A serine flanked by phenylalanines and leucines marks the binding site on this target, a phosphopantetheine-binding protein from Actinomycetes. The binder is a helical miniprotein of 88 residues. Every structure and outcome described here is predicted by computation, and none has been measured.

Target sequence: MDESKKVQTMESSPRSHSADLDFSGSADVLELVRSVWRDVLDFEPDDDIGFFDSGGDSHLLFVLVDRLSKASGQKLKTIEVLKADTVSGQADLLIRLRQAQPENSTDDS

Starting binder sequence: SIEEEFEKLFEELEKENREDAIIFITVQAMYKRVMRLHAKGRISKREIRRYIRKLRRIRRRLRKKGTEQARKIVRFINKVIRELRALI

Backbone model:
């Protein structure tokens, strides 16, 4: 009785494989940040133009911080996002924070 | 430095009054924009004076509030204005 078990041949390729992000995570993080900015600003950002130069304001900055935190799984401080004021800068910030998280790994470095 | 003072005061303001923190971020953003453009030679003295006028309007509104937090931001704005005036 395995009529339901036939691996839905038309089943979209399973997304359980996310290991492809391990060695090129910077590109994936960059797109994540760009996507969040696009949603907050309602247009496509330039990676190297600052948030306030791209039409952002202080109210939208708090929205940005909240959404970046949720999308990345990182606990971001507003001051950190402010100091990294571009898409590229915030992608670098997220990468640095991911590498510096001791809770998820106990490296003996 | 102005950046170190910003970081310390911002954490305090964010806990106490988000509206003041928003104003404070705006002041810092103006400062950093002027300094960045000036370093690139891409801002005129007239434009710098325009930023100083905006900062003076923000300072006036904060002085009317009369709160301790507003006074701290006013002192920060005074430092920013002094640095911007040195560029013109």
């Amino acid at each position: 009785m395995d009529e339901s078990k036939k691996v839905q041949t038309m089943e979209s390729s399973p997304r359980s494989h996310s290991a492809d992000l391990d060695f090129s995570g910077s590109a994936d993080v960059l797109e994540l940040v760009r996507s969040v900015w696009r949603d907050v600003l309602d247009f496509e950002p330039d990676d190297d133009i600052g948030f306030f130069d791209s039409g952002g304001d202080s109210h939208l900055l708090f929205v940005l911080v909240d959404r970046l935190s949720k999308a990345s799984g990182q606990k971001l401080k507003t001051i950190e996002v402010l100091k990294a004021d571009t898409v590229s800068g915030q992608a670098d910030l997220l990468i640095r924070l991911r590498q510096a998280q001791p809770e998820n790994s106990t490296d003996d470095s | 430095s102005i950046e170190e003072e910003f970081e310390k005061l911002f954490e305090e303001l964010e806990k106490e009054n988000r509206e003041d923190a928003i104003i404070f971020i705006t002041v810092q953003a103006m400062y950093k924009r002027v300094m960045r453009l000036h370093a690139k030679g891409r801002i005129s003295k007239r434009e710098i004076r325009r930023y100083i006028r905006k900062l003076r309007r923000i300072r006036r509104r904060l002085r009317k509030k009369g709160t301790e937090q507003a006074r701290k931001i006013v002192r920060f704005i005074n430092k920013v204005i002094r640095e911007l005036r040195a560029l013109i």

On the binder's first helix, Phe6 rests against the target's Ile79 and Leu82, Glu7 forms a salt bridge with Lys83, and Phe10 and Glu14 meet Thr78. On its second helix, Arg18, Ile22, Ile25 and Ala29 cover a hydrophobic patch made of the target's Phe52, Leu61, Phe62 and Leu82. Binder Thr26 reaches that serine, Ser58, while Arg33 and Arg36 pair with target Asp53. Each design is built from, and compared with, the parent sequence, meaning the best one so far. Substitutions always refer to the binder.

The first design is Thr26→Asp + Gln28→Tyr, both on the second helix. Thr26 hydrogen-bonds to target Ser58, and Gln28 has no lasting contact with the target. Predicted affinity rises sharply, and both substitutions enter the parent sequence. Asp26 keeps the hydrogen bond, Tyr28 makes no stable contact, and the backbone of binder Ile22 loses its own bond to Ser58. A carboxylate may be a stronger partner for the serine hydroxyl, although this design cannot separate the two changes.

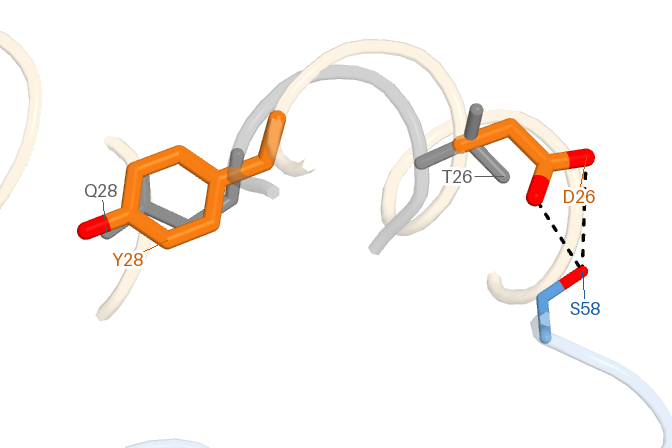
Thr26→Asp + Gln28→Tyr with target Ser58, showing old side chains in gray, new ones in orange and target residues in blue. Throughout, dashed lines are the polar contacts of just the one model drawn; the text follows the consensus of the predictions, so the two can differ.

Ile22→Asn + Ile25→Thr makes two second-helix side chains polar. Ile22 lies against target His59 and Phe62, while Ile25 sits among Phe52, Ser58, Leu61, Phe62 and Leu82. The design is far less likely to bind, by the model. No reliable bound arrangement emerges, so the new contacts are unknown. Polar groups are probably poor cover for this hydrophobic patch, but either substitution could be responsible.

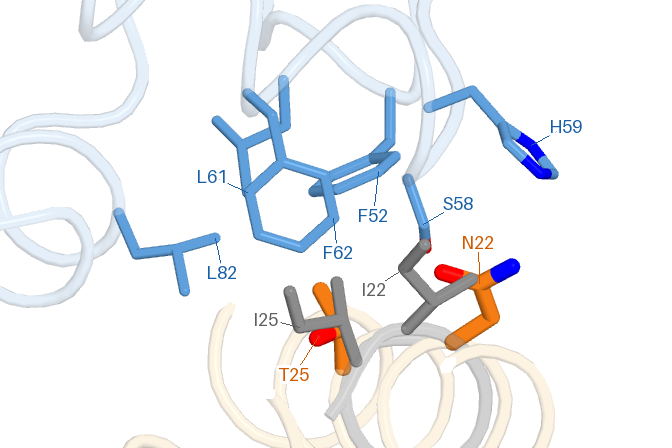
Ile22→Asn + Ile25→Thr with target Phe52, Ser58, His59, Leu61, Phe62 and Leu82.

Glu11→Lys + Arg18→Asp reverses a charge on each of the two helices. Glu11 only grazes target Lys77 and Ile79, and Arg18 leans on Phe62. Computed binding goes down steeply. Neither new residue holds a contact, and the interface shifts: binder Glu16 replaces Glu14 as the partner of target Thr78, and binder Asn17 meets Phe62 as Ile22 leaves it. Aspartate may be too short to cover the ring, though the lysine's share is unknown.

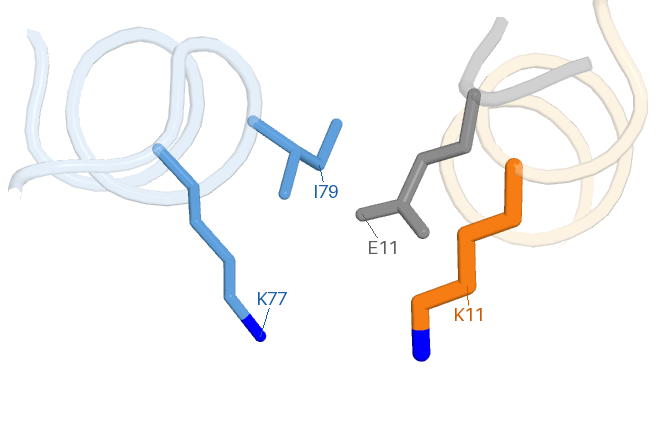
Glu11→Lys with target Lys77 and Ile79.

Ala29→Pro changes a small second-helix residue that touches target Phe52. This design comes out far behind in the prediction. Proline still touches Phe52, but binder Ile25 no longer does. Lacking a backbone NH, proline probably distorts the helix around Ile25, one turn away.

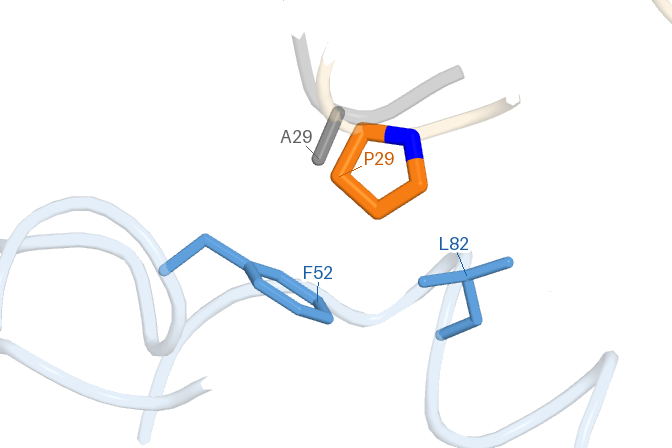
Ala29→Pro with target Phe52 and Leu82.

Ile25→Phe puts an aromatic ring at the center of the interface, where isoleucine spans the patch from target Phe52 to Phe62 and Leu82. Predicted affinity falls sharply, and the binder cannot be placed with confidence. Since phenylalanine is also hydrophobic, size or shape is the likely problem.

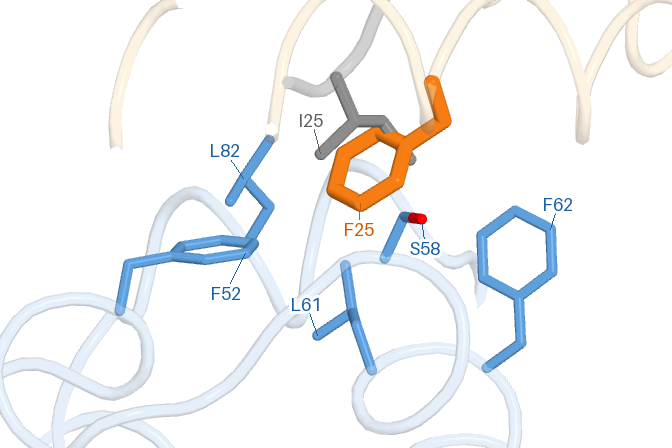
Ile25→Phe with target Phe52, Ser58, Leu61, Phe62 and Leu82.

On the first helix, Phe10→Tyr + Glu11→Gln alters a ring lying on target Thr78 and Ile79 and a neighbor that brushes Lys77 and Ile79. Computed binding goes down by a wide margin. Tyr10 retains only Thr78, Gln11 has no steady partner, and binder Glu14 loses its hydrogen bond to Thr78. The added hydroxyl may disturb that corner of the site, but its effect is not isolated.

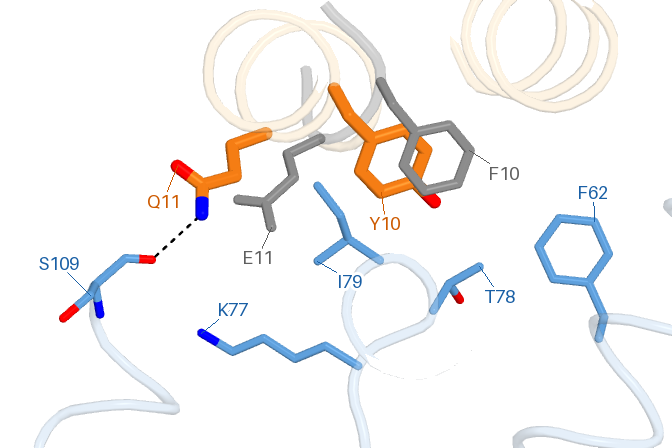
Phe10→Tyr + Glu11→Gln with target residues including Phe62, Lys77, Thr78 and Ile79.

Glu11→Ile + Glu14→Met exchanges two first-helix acids for hydrophobic residues. Glu11 is at the fringe, whereas Glu14 rests on target Phe62 and hydrogen-bonds to Thr78. Predicted affinity decreases greatly. Ile11 finds no regular contact, and Met14 keeps Phe62 without bonding to Thr78. Binder Glu7 also stops packing against target Lys83. The missing hydrogen bond is a plausible cause, and a salt bridge gained between binder Arg36 and target Asp85 does not compensate.

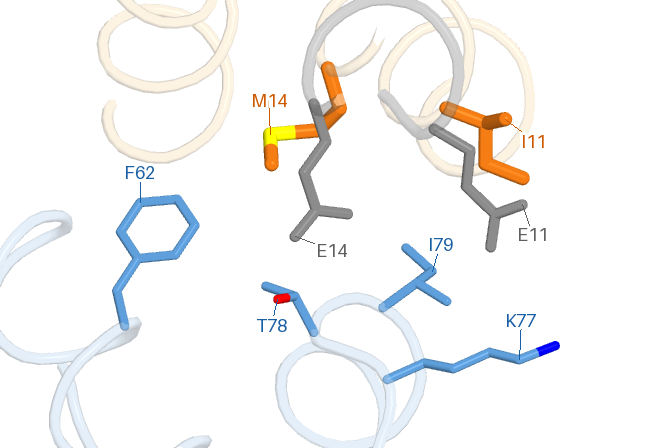
Glu11→Ile + Glu14→Met with target Phe62, Lys77, Thr78 and Ile79.

Phe6→Ser replaces the first-helix ring that covers target Ile79 and Leu82. The design comes out behind in the prediction. Ser6 only skims Ile79, so lost hydrophobic packing probably explains the result. Binder Tyr28 now reaches target Leu82, which may cushion the loss.

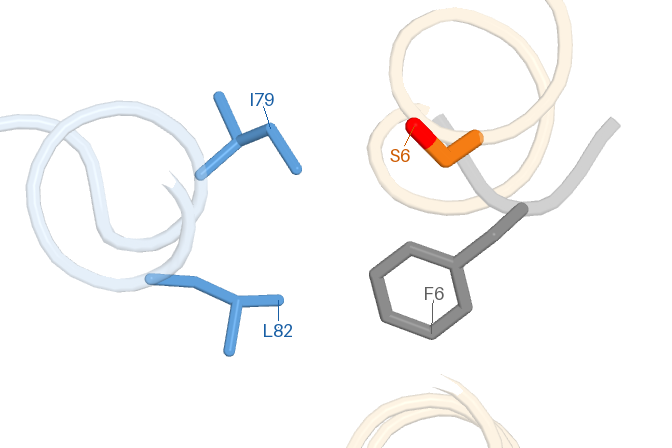
Phe6→Ser with target Ile79 and Leu82.

Arg18→Leu + Ile25→Trp changes two second-helix residues that share target Phe62, with Ile25 also touching the rest of the hydrophobic patch. By the model, this design is much less likely to bind. It yields no trustworthy complex. Tryptophan may be too bulky at position 25, as phenylalanine seems to be, though a contribution from Leu18 cannot be excluded.

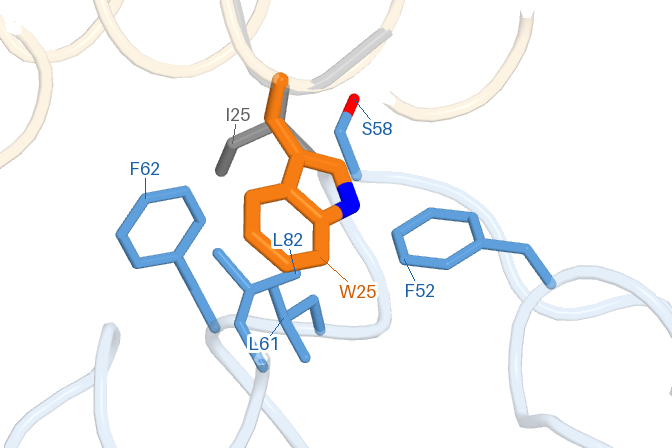
Ile25→Trp, laid onto the pose of the parent sequence, with target Phe52, Ser58, Leu61, Phe62 and Leu82.

Phe6→Tyr + Ala29→Gln adds a hydroxyl to the ring over target Ile79 and Leu82 and lengthens the side chain facing Phe52. Predicted affinity decreases. Tyr6 makes only glancing contact with its partners, Gln29 stays on Phe52, and binder Ile25 loses target Leu61. Both substitutions bring polar groups to hydrophobic surfaces, and either might loosen the fit.

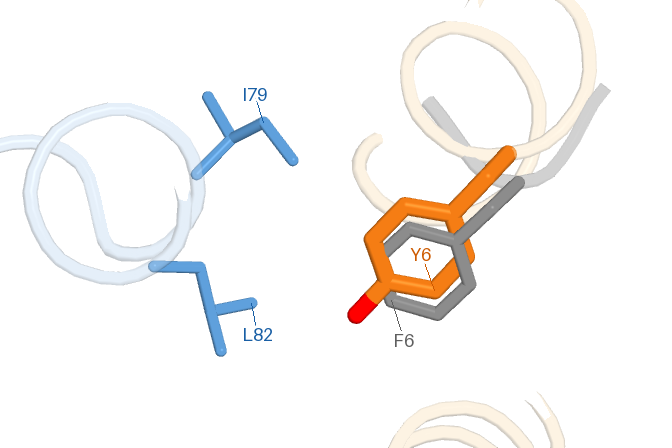
Phe6→Tyr with target Ile79 and Leu82.

Asp26→Ser returns a hydroxyl to the position that hydrogen-bonds to target Ser58. Computed binding goes down sharply. Ser26 still makes that bond, so the contacts alone do not explain the drop. With Tyr28 unchanged, however, the aspartate itself evidently matters to the prediction, perhaps because a charged acceptor holds the target's serine more firmly than a neutral one.

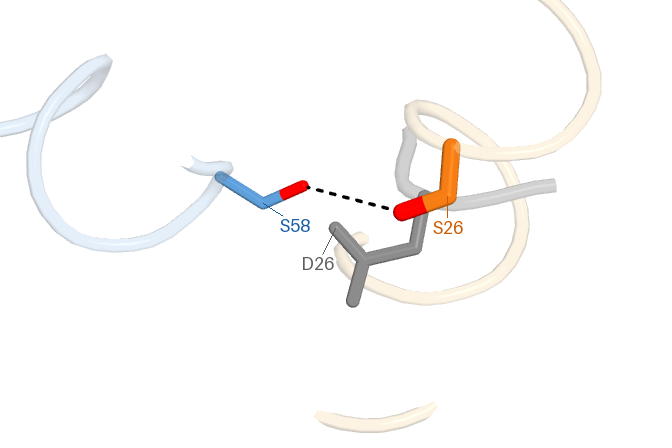
Asp26→Ser with target Ser58.

Glu14→Leu changes only the acid that touches target Phe62 and bonds to Thr78. The design comes out well behind in the prediction, by a large margin. Leu14 preserves the Phe62 contact, but its side chain cannot hydrogen-bond. This echoes the methionine design and strengthens the inference that position 14 needs a polar link to Thr78.

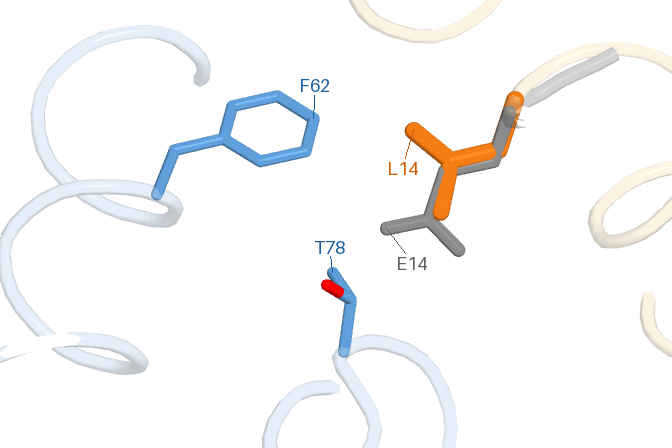
Glu14→Leu with target Phe62 and Thr78.

Glu14→Lys + Arg18→Lys places lysine at two positions that contact target Phe62, the first of which also bonds to Thr78. Predicted affinity falls steeply, and no dependable binding mode is found. Reversing the charge at position 14 is the more drastic change and removes a hydrogen-bond acceptor, which makes it the likelier, though unproven, cause.

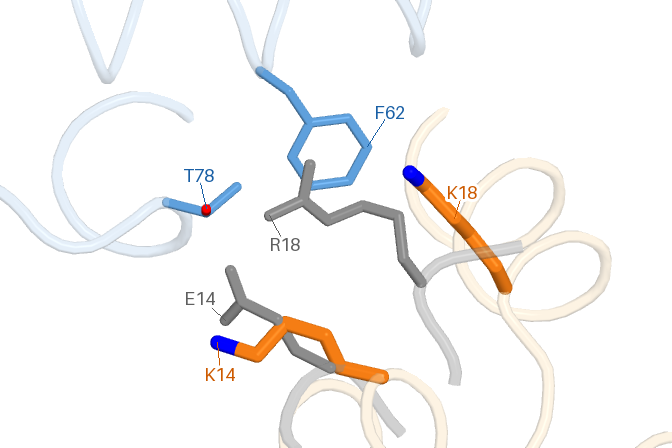
Glu14→Lys + Arg18→Lys with target Phe62 and Thr78.

Phe10→Trp enlarges the ring resting on target Thr78 and Ile79. The model rates this design far less likely to bind. Trp10 keeps both partners and adds target Phe62, while binder Glu7 loses its packing against Lys83. The contacts do not readily explain so large a drop, though the bigger ring may shift the first helix.

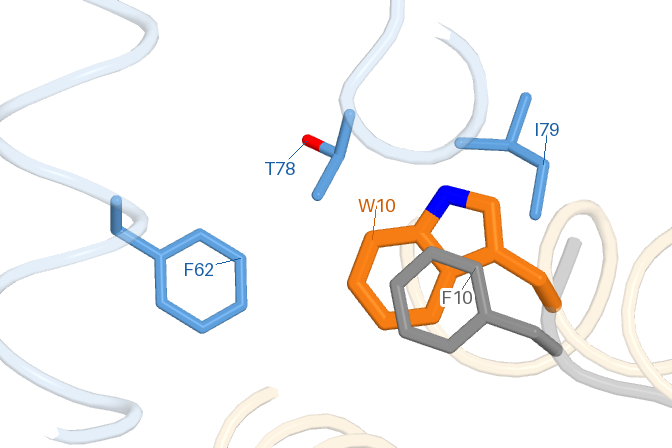
Phe10→Trp with target Phe62, Thr78 and Ile79.

Ala29→Val enlarges the side chain that meets target Phe52. Predicted affinity increases, and Val29 joins the parent sequence. Valine stays against Phe52, and binder Arg33 gains a hydrogen bond to that residue's backbone. A compact hydrophobic group probably covers the ring better than alanine, without proline's backbone strain or glutamine's polarity.

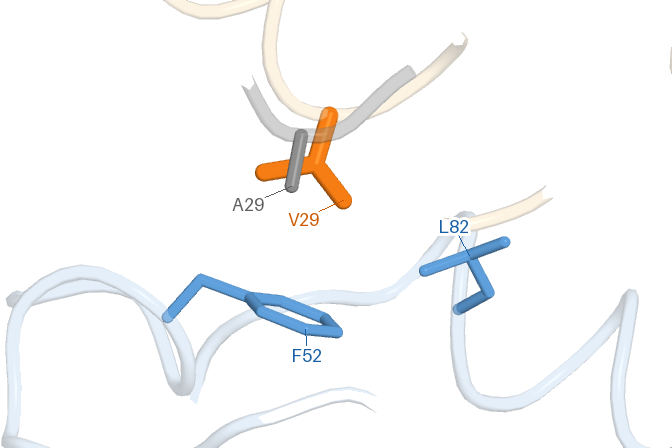
Ala29→Val with target Phe52 and Leu82.

Arg18→Leu + Val29→Ala alters the residues lying on target Phe62 and Phe52, respectively. Computed binding goes down. Both contacts persist with the new side chains. Undoing the valine could account for the decline, so the design says little about leucine at position 18.

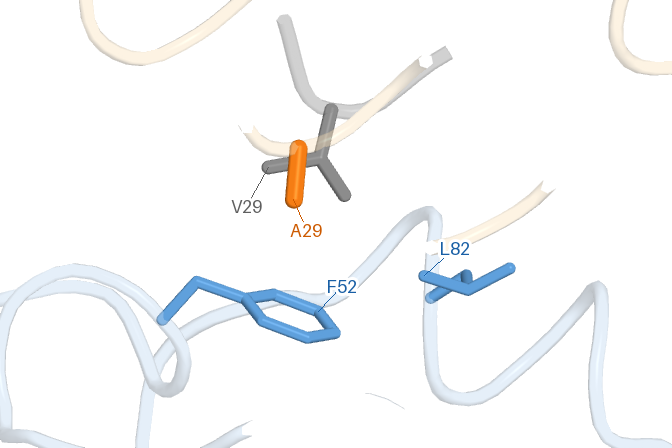
Val29→Ala with target Phe52 and Leu82.

Glu14→Gln + Arg18→Glu changes the charges of two residues touching target Phe62, including the one bonded to Thr78. The design comes out behind in the prediction. Gln14 still bonds to Thr78 and Glu18 still meets Phe62, but binder Ile25 loses target Leu82. A weaker, neutral hydrogen bond or the new acid at position 18 could be responsible.

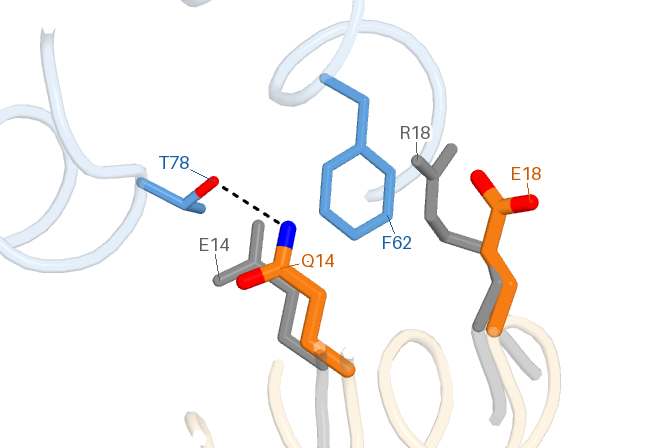
Glu14→Gln + Arg18→Glu with target Phe62 and Thr78.

Ile22→Ala shortens a second-helix side chain that lies against target His59 and Phe62. Predicted affinity rises, and Ala22 enters the parent sequence. Alanine gives up Phe62 and keeps His59, while its backbone regains the hydrogen bond to Ser58 seen in the starting design. The smaller residue may let the helix settle closer to the serine.

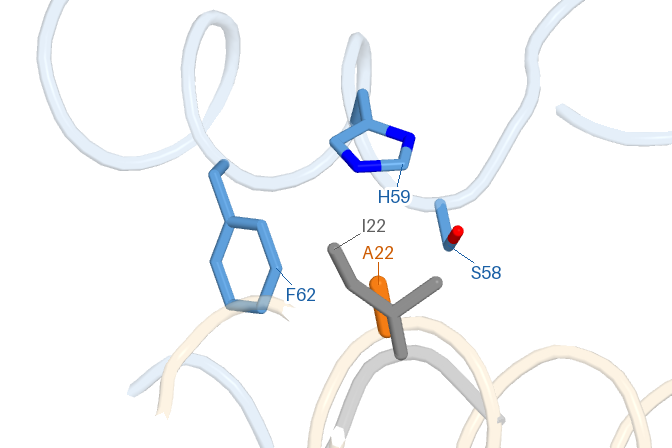
Ile22→Ala with target Ser58, His59 and Phe62.

The best design overall carries Ile22→Ala + Thr26→Asp + Gln28→Tyr + Ala29→Val. It comes out far ahead of the starting design in the prediction, and its interface is modelled with confidence.

Final binder sequence: SIEEEFEKLFEELEKENREDAAIFIDVYVMYKRVMRLHAKGRISKREIRRYIRKLRRIRRRLRKKGTEQARKIVRFINKVIRELRALI

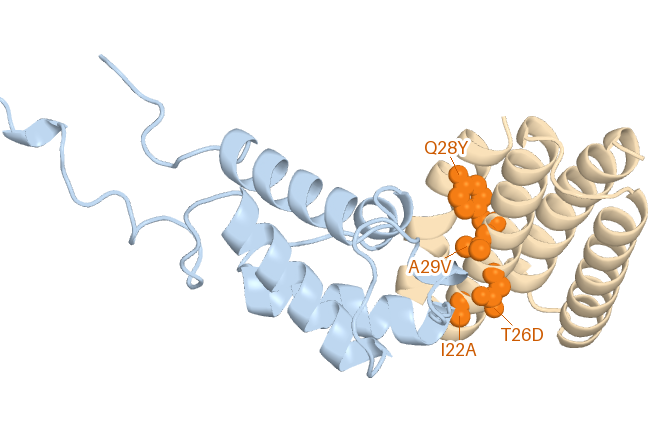
The whole final complex, with the target pale blue, the binder pale orange and side chains that differ from the start as orange spheres.

Against this target, the predictions favor a closely fitted hydrophobic center with polar anchors around it. Binder position 25 works best as isoleucine, spanning target Phe52, Leu61, Phe62 and Leu82, with a compact valine at position 29 against Phe52. Target Ser58 is best served by an aspartate at binder position 26 and a small residue at 22 whose backbone can reach it. Tyr28 is carried along without evidence of a role of its own.

On the binder's first helix, the predictions favor phenylalanines at positions 6 and 10, over target Thr78, Ile79 and Leu82, and a glutamate at 14 to bond with Thr78. Binder Arg18 remains on target Phe62, although it is never varied alone. The salt bridges from binder Glu7 to target Lys83, and from binder Arg33 and Arg36 to target Asp53, are present in the final design but untested. The changes to avoid are aromatic bulk at 25, tryptophan at 10, proline at 29, serine at 6 or 26, and a side chain at 14 that gives up the hydrogen bond.